Interviewer: The target is a putative esterase from Bdellovibrionales: MFIHRHKVQFYETDLMGIVHHSNYLRFYEEARVAWAHAHGLLDYQKPGSASHFAVYETQVKHMKPTFFGDDLEIEVQARCEGNRLVFQYRLHGRGNEVCSVAKTVHVPLGLDLKLLRFPADMKAIVNKELEKEAWIETWL

The starting antibody Fv is: VH: EVQLVESGGGLVQPGGSLRLSCAASGFTLRDYYMHWVRQAPGKGLEWVARINPRSGKTNYADSVKGRFTISADTSKNTAYLQMNSLRAEDTAVYYCARTTDYSPDDAFAYWGQGTLVTVSS VL: DIQMTQSPSSLSASVGDRVTITCRASQDVYKFLAWYQQKPGKAPKLLIYSANKLQSGVPSRFSGSGSGTDFTLTISSLQPEDFATYYCQQDFSKPITFGQGTKVEIK

Predicted starting complex, target first:
């Protein structure tokens, strides 16, 4: 049920009003940050806990263009896969058409850039969402 | 303005059926989890059911599983509670409720005024 | 199921008093805790969500604190309109459960 909304800005597009493919990474970043805010995960700070999730992998599929002035809706889901936090995204453009899908994989790092253990209480919060809305199988 | 209006309550015999409606206005039903919460006379609050109108996923309290069905019609912006095999202990005021804006929490920011269901011989 | 236990079951206080109501969860609910006010014959009204976030339109004399299993609702200066029953509610795990209520009576 988590949906992030974005109105496409002029500077995100070319002269034809088509969104440049690189801007989708920023749309997805804003969407996952909004998701994390809503779940209280950005305010989570404990000594010895992962305080930083670094992007390990990004996959994006561009199926249909989006345009200047479009009101985009981005569905976001998260799950834990072992020691990784995985987000998936489905971006809707005009007429509620799916224009792009994406997946990002994140790993917990300390300030020294060492891999940390995924905190159990953060796992509980992430898994609680999947109790409400099961992971939608999407294939890139 | 967000509004929720329940209807369909009344007097019914044990084993009977009722269908409650929750007409929503001021927001798009499809975007929010919708809930039913009941309160027996002089008692506290009891959660009954939840629906995600977007996916159709539902959850029920154990006390109503197999007897009650929550549903939503996004074209009419209305949620429903079908109550079958009613028992005396189902006697309560039934509220429909919507969650807070843009939150994954099931905290109920908006409530209808309630509709009374009385199950009595 | 996660049991929510409120304390006290009832209390009497004077206008201007600081009132504290506690709620204990039988399991960790993290910050997924809400507080409601209910007056006789009315639907409940959301006061606090996510343990400590004040709902829009709720007076600032209401505050929430706690996380995990122990939570508190505080009314910093009781007003005549605060005469009501108060409920806590967890939404971490199904079934969603409420405390048994705390009735606040004004002397």
């Amino acid at each position: 049920m988590f949906i992030h909304r974005h109105k496409v800005q002029f500077y995100e597009t070319d002269l034809m009003g088509i969104v440049h493919h690189s801007n989708y990474l920023r749309f997805y970043e804003e969407a996952r940050v909004a998701w994390a805010h809503a779940h209280g995960l950005l305010d989570y700070q404990k000594p010895g806990s992962a305080s930083h999730f670094a992007v390990y992998e990004t996959q994006v599929k561009h199926m249909k263009p989006t345009f200047f002035g479009d009101d985009l809706e981005i569905e976001v889901q998260a799950r834990c896969e072992g020691n990784r936090l995985v987000f998936q995204y489905r971006l809707h453009g005009r007429g509620n058409e799916v224009c792009s899908v994406a997946k990002t994989v994140h790993v917990p790092l300390g300030l020294d850039l060492k891999l940390l253990r995924f905190p159990a209480d953060m796992k509980a919060i992430v898994n609680k969402e999947l109790e409400k809305e099961a992971w939608i199988e999407t294939w890139l | 303005e967000v509004q929720l209006v329940e209807s369909g309550g009344g007097l019914v015999q044990p084993g009977g059926s009722l269908r409650l409606s929750c007409a929503a206005s001021g927001f798009t039903l499809r975007d929010y989890y919708m809930h039913w919460v009941r309160q027996a006379p002089g008692k506290g609050l009891e959660w009954v059911a939840r629906i995600n109108p977007r996916s159709g996923k539902t959850n029920y309290a154990d006390s109503v599983k197999g007897r009650f069905t929550i549903s939503a019609d996004t074209s009419k912006n209305t949620a429903y509670l079908q109550m079958n095999s009613l028992r005396a202990e189902d006697t309560a005021v039934y509220y429909c409720a919507r969650t807070t804006d843009y939150s994954p929490d099931d905290a109920f920011a908006y409530w209808g005024q309630g509709t009374l269901v009385t199950v009595s011989s | 199921d996660i049991q929510m236990t409120q304390s006290p079951s009832s209390l009497s206080a004077s206008v201007g008093d600081r009132v504290t109501i506690t709620c204990r969860a039988s399991q960790d609910v993290y910050k997924f805790l809400a507080w409601y006010q209910q007056k006789p014959g009315k639907a409940p009204k959301l006061l606090i969500y996510s343990a400590n976030k004040l709902q829009s339109g709720v007076p600032s004399r209401f505050s929430g604190s706690g996380s995990g299993t122990d939570f508190t609702l505080t009314i910093s200066s009781l007003q005549p309109e605060d005469f009501a029953t108060y409920y806590c509610q967890q939404d971490f795990s199904k079934p969603i459960t409420f405390g048994q209520g705390t009735k606040v009576e004004i002397k």

Designer: Every structure and binding outcome here is a computational prediction rather than a measurement.

Interviewer: Numbering each chain sequentially, the first round changes light-chain phenylalanine 32 to glycine. What happens?

Designer: The edit is predicted to weaken binding. Phe32 rests against target Ile125, and with glycine the antibody has no reliable placement. Removing the ring probably costs useful hydrophobic contact.

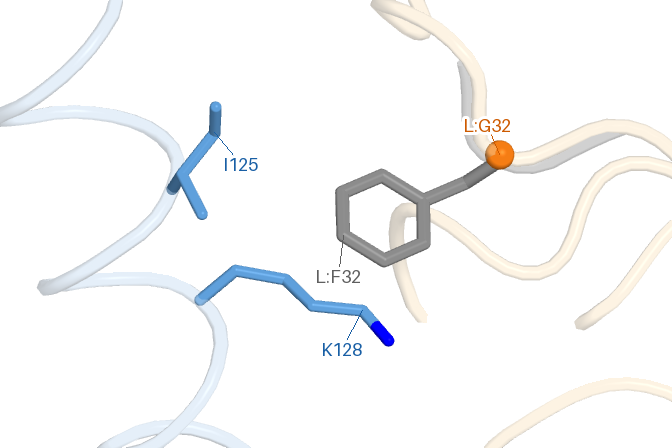
Light-chain phenylalanine 32 to glycine is overlaid on the earlier pose near target Ile125 and Lys128, with the old side chain gray, the new orange and target residues blue. The close-ups each come from a single predicted structure, whose polar contacts are dashed; the text follows the consensus of the predictions, so the two can differ.

Interviewer: What about heavy-chain proline 104 to tyrosine?

Designer: That variant is less likely to bind, by the model. Pro104 nestles against target Ala38 and His39, and its backbone hydrogen-bonds to target Lys132. Tyrosine leaves the pose uncertain, perhaps because this loop needs a compact, rigid residue.

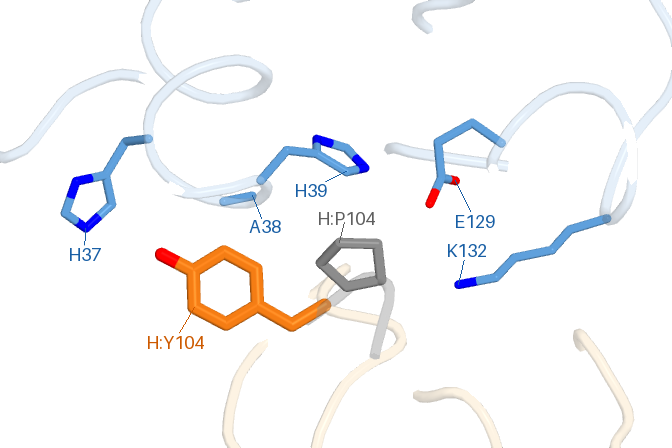
Heavy-chain proline 104 to tyrosine is shown with target Ala38, His39 and Lys132.

Interviewer: And heavy-chain aspartate 31 to tyrosine, heavy-chain phenylalanine 108 to methionine and light-chain aspartate 91 to glutamate together?

Designer: The combination is disfavored by the calculation. Asp31 forms a salt bridge with target Arg5, Asp91 makes a backbone hydrogen bond to target Lys128, and Phe108 has no consistent target contact. No dependable complex emerges afterward, and the blame cannot be divided.

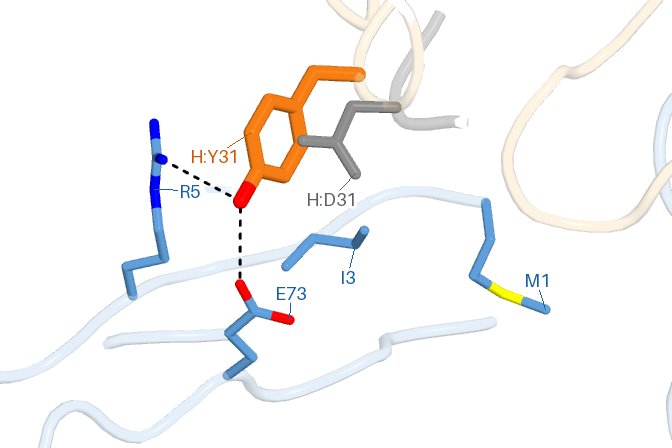
Heavy-chain aspartate 31 to tyrosine appears beside target Arg5 and Glu73.

Interviewer: How about heavy-chain tyrosine 33 to asparagine, asparagine 52 to arginine and lysine 57 to serine?

Designer: Together they are predicted to destabilize the complex. Tyr33 lies against target Met1 and Lys132, Asn52 touches target Met1 and hydrogen-bonds to target Glu133, and Lys57 leans on target Lys132. The variant's placement is too uncertain to show which change matters.

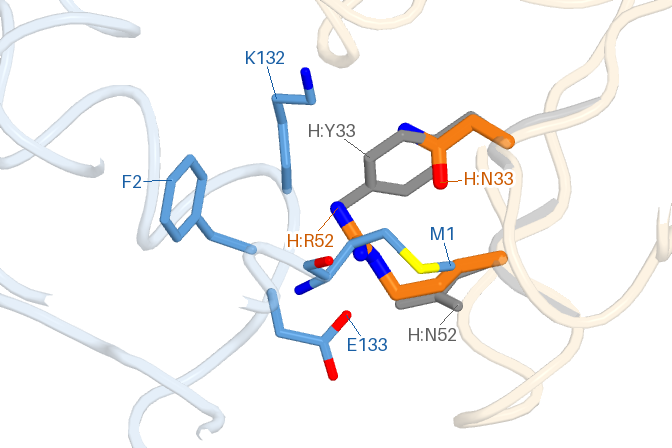
Heavy-chain asparagine 52 to arginine and tyrosine 33 to asparagine are overlaid on the earlier pose near target Met1, Lys132 and Glu133.

Interviewer: What does light-chain phenylalanine 32 to tyrosine do?

Designer: It is predicted to strengthen binding, and this design becomes the current lead. The ring keeps its contact with target Ile125 and also reaches target Lys128. Alongside the glycine result, this suggests that the helix suits an aromatic ring, with a polar tip welcome near lysine.

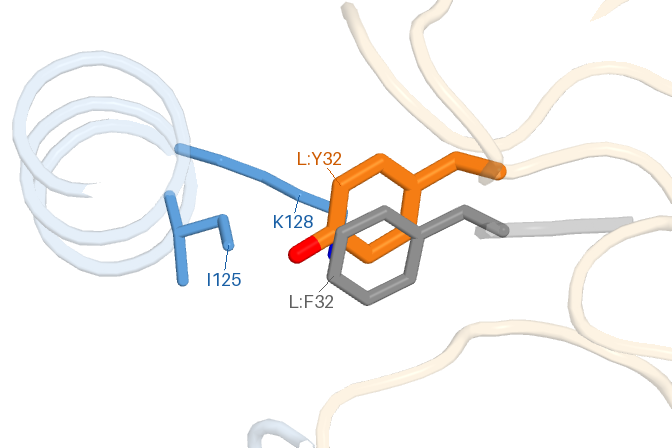
Light-chain phenylalanine 32 to tyrosine is shown with target Ile125 and Lys128.

Interviewer: And heavy-chain arginine 50 to glutamate?

Designer: The result is expected to be a much weaker binder than the current lead. Arg50 presses against target Lys132 despite their shared positive charge. Glutamate looks complementary, yet gives no trustworthy pose. Arginine's packing may matter more than the repulsion.

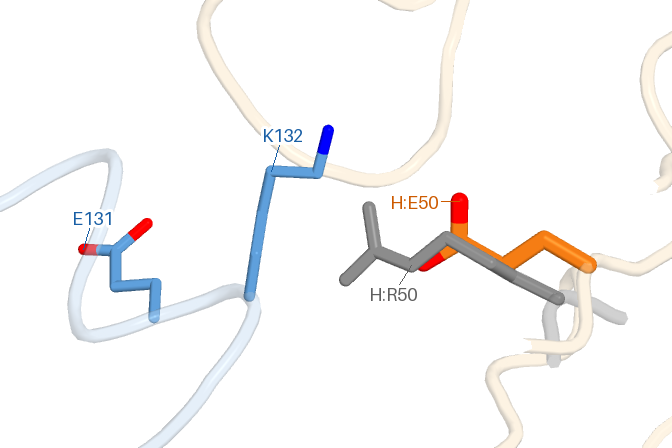
Heavy-chain arginine 50 to glutamate appears near target Glu131 and Lys132.

Interviewer: What about heavy-chain lysine 57 to serine alone?

Designer: The calculation favors it, so it joins the current lead. At this stage Lys57 only grazes target Glu133, whereas serine hydrogen-bonds to the backbone of target Lys132. A short polar group seems to fit better than a long, flexible one.

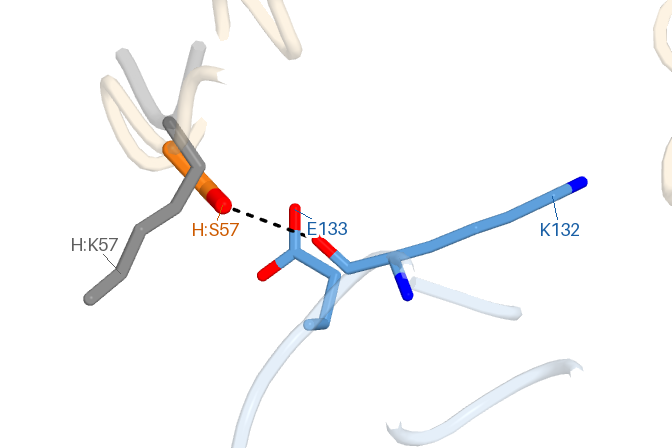
Heavy-chain lysine 57 to serine is drawn with target Lys132 and Glu133.

Interviewer: And heavy-chain tyrosine 33 to asparagine alone?

Designer: That is predicted to weaken binding greatly. Tyr33 hydrogen-bonds to the backbone of target Met1 and rests on target Lys132. With asparagine the pose is unresolved, possibly because it is too short to span both in this design.

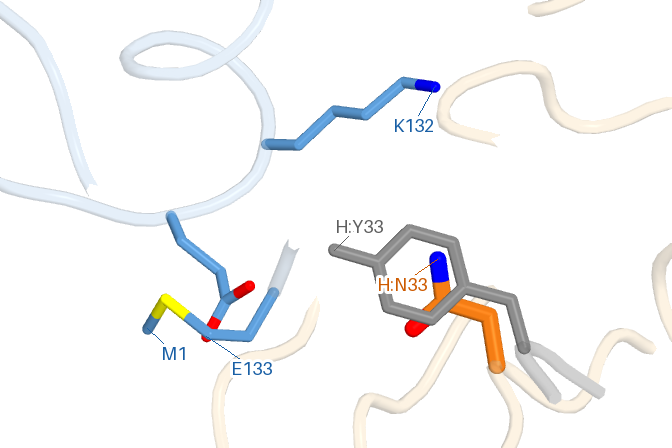
Heavy-chain tyrosine 33 to asparagine is shown with target Met1, Lys132 and Glu133.

Interviewer: How does heavy-chain tyrosine 33 to arginine fare?

Designer: By the model, this variant is far less likely to bind. The same tyrosine contacts give way to no reliable arrangement. Arginine has length, but lacks the ring and may be repelled by target Lys132.

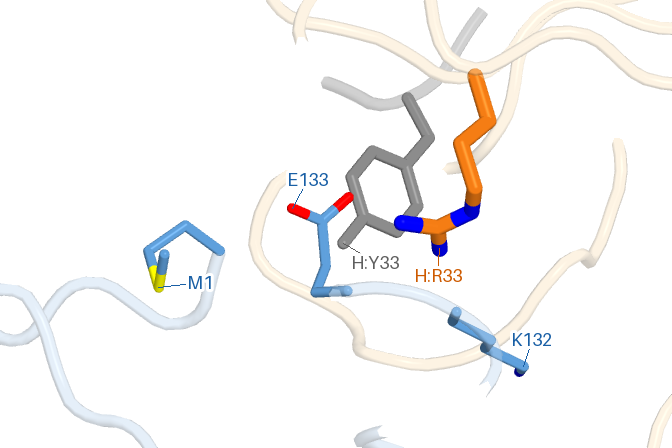
Heavy-chain tyrosine 33 to arginine appears with target Met1, Lys132 and Glu133.

Interviewer: What about light-chain serine 93 to glycine?

Designer: Predicted binding is about the same, and the current lead stays. Serine merely brushes target Glu131. With glycine that contact goes, as does a backbone hydrogen bond from light-chain Lys94 to the same residue, apparently at little cost.

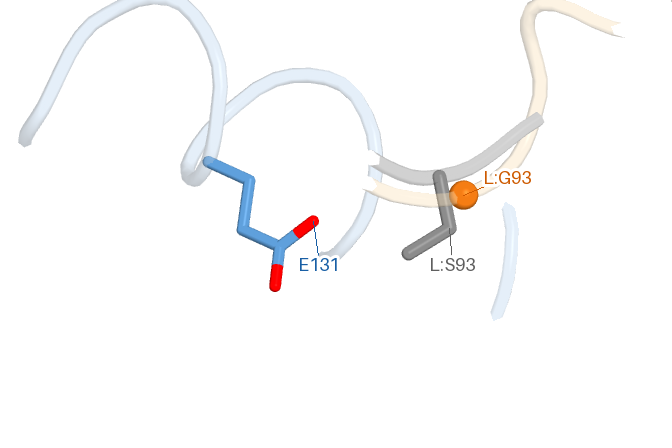
Light-chain serine 93 to glycine is drawn beside target Glu131.

Interviewer: This round combines heavy-chain arginine 30 to serine, heavy-chain aspartate 31 to serine and light-chain proline 95 to glycine. What follows?

Designer: The set is predicted to stabilize the complex, and all three enter the current lead. Arg30's salt bridge with target Glu73 goes, and Ser30 just skims target Asn96. Asp31 pairs with target Arg5 but sits near the like-charged Glu73, to which Ser31 instead hydrogen-bonds. Position 95 makes no consistent target contact either way.

Elsewhere, heavy-chain Arg54 trades target Ile3 for His92 and Asn96, heavy-chain Tyr33 shifts its packing from target Lys132 to Met1, and heavy-chain Pro104 loses its backbone bond to Lys132. Relieving repulsion may help, but no single edit can take the credit.

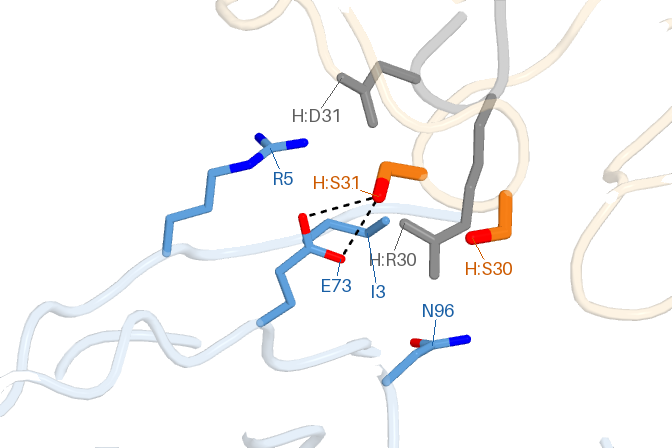
Heavy-chain aspartate 31 to serine and arginine 30 to serine are shown with target Arg5, Glu73 and Asn96.

Interviewer: And heavy-chain arginine 54 to isoleucine?

Designer: It is strongly disfavored by the calculation. On the target, Arg54 forms a salt bridge with Glu73, lies against His92 and hydrogen-bonds to Asn96. Isoleucine only grazes target Ile3, Glu75 and Arg90, presumably lacking the reach and polarity this strand surface needs.

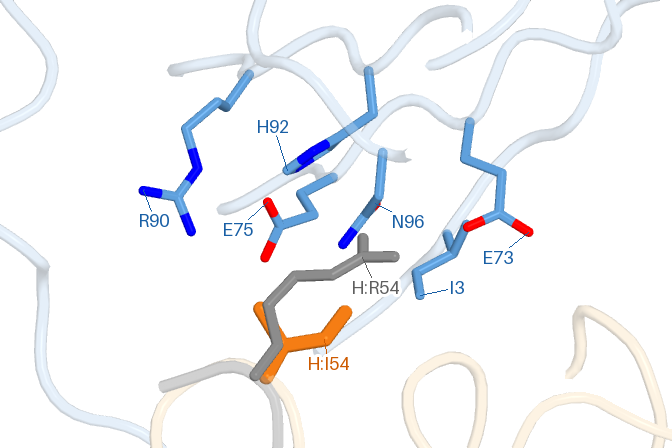
Heavy-chain arginine 54 to isoleucine appears among target Ile3, Glu73, Glu75, Arg90, His92 and Asn96.

Interviewer: What does light-chain aspartate 91 to glutamate do alone?

Designer: The calculation is essentially indifferent, so aspartate stays. Both residues hydrogen-bond to target Lys132 through their backbone, which probably makes side-chain length unimportant.

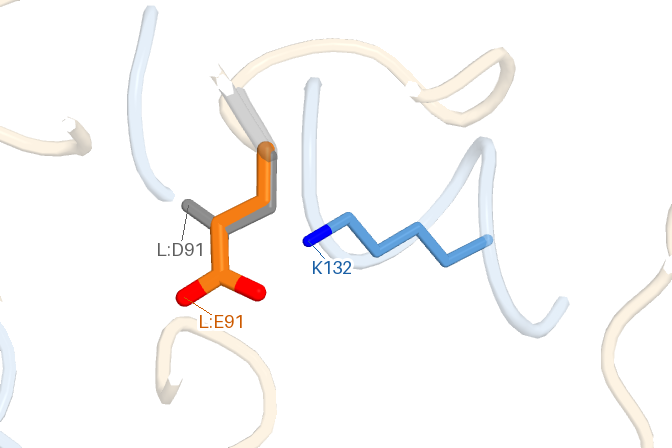
Light-chain aspartate 91 to glutamate is drawn with target Lys132.

Interviewer: How about light-chain serine 93 to glycine on this lead?

Designer: Expected binding is again largely unchanged, and the edit is not kept. Serine's faint contact with target Lys132 disappears. Light-chain Asp91 swaps its backbone bond to that lysine for a salt bridge, and light-chain Lys31 gains a hydrogen bond to target Ala38's backbone. Meanwhile, heavy-chain Pro104 leaves target Phe2, and light-chain Lys94 leaves target Lys132. Gains and losses may cancel.

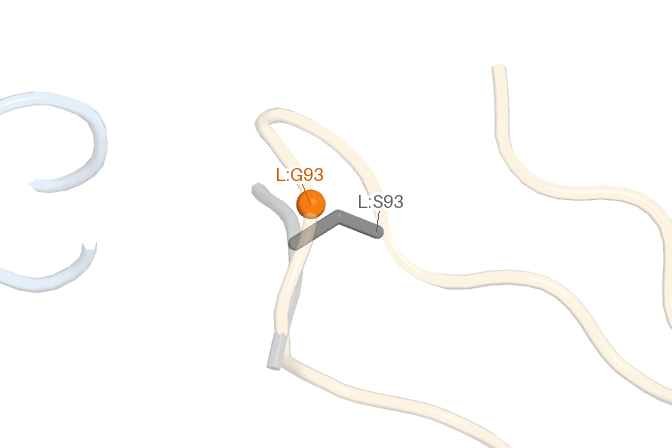
Light-chain serine 93 to glycine is shown with no target residue close enough to draw.

Interviewer: And heavy-chain tyrosine 33 to asparagine on this lead?

Designer: This time it is about as likely to bind, by the model, and tyrosine stays. Tyr33 rests on target Met1 and hydrogen-bonds to its backbone and to target Glu133, while asparagine scarcely reaches Met1. New hydrogen bonds to the target backbone may compensate, from heavy-chain Asn59 to Lys132 and light-chain Lys31 to Ala38. An edit's cost can depend on the surrounding design.

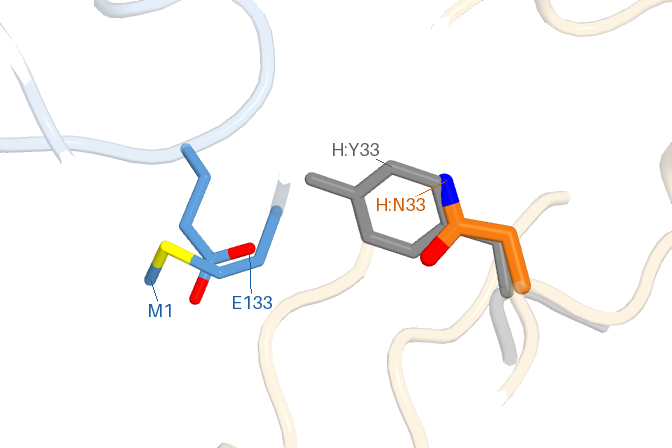
Heavy-chain tyrosine 33 to asparagine appears beside target Met1 and Glu133.

Interviewer: Which design is best overall?

Designer: The current lead, which is expected to be a much stronger binder than the start, with moderate confidence in its modelled interface. It carries heavy-chain Ser30, Ser31 and Ser57, and light-chain Tyr32 and Gly95: VH: EVQLVESGGGLVQPGGSLRLSCAASGFTLSSYYMHWVRQAPGKGLEWVARINPRSGSTNYADSVKGRFTISADTSKNTAYLQMNSLRAEDTAVYYCARTTDYSPDDAFAYWGQGTLVTVSS VL: DIQMTQSPSSLSASVGDRVTITCRASQDVYKYLAWYQQKPGKAPKLLIYSANKLQSGVPSRFSGSGSGTDFTLTISSLQPEDFATYYCQQDFSKGITFGQGTKVEIK

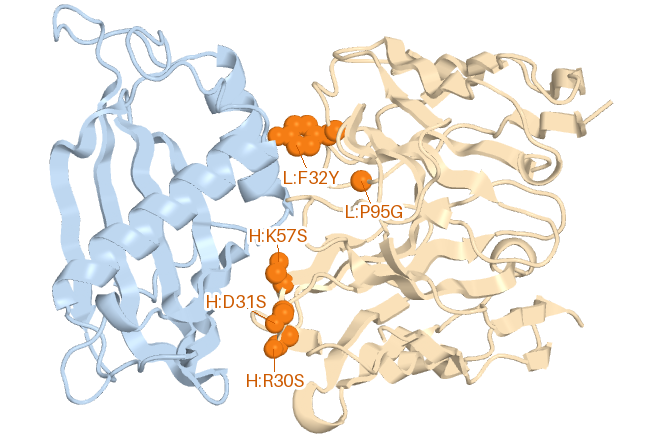
The whole final complex shows the target in pale blue, the binder in pale orange and the changed side chains as orange spheres.

Interviewer: What does this target want from a binder?

Designer: The predictions favor aromatic rings along the target helix from Asp121 to Lys128, supplied by light-chain Tyr30, Tyr32 and Phe92, though only position 32 is varied. Near target Glu73, they favor long, positive heavy-chain Arg54 and, as part of a combined change, small neutral residues at heavy-chain 30 and 31.

Around target Lys132 and Glu133, they favor heavy-chain Arg50 and a short, polar Ser57, within a network that includes heavy-chain Asn52, Ser55 and Asp106. Compact heavy-chain Pro104 suits target Ala38 and His39, and heavy-chain Tyr33 is the safer choice at target Met1, although asparagine is tolerated in one setting. The predictions argue against stripping the ring from light-chain 32 and, in the heavy chain, against arginine at 33, charge reversal at 50, a short hydrophobic residue at 54 or a bulky ring at 104.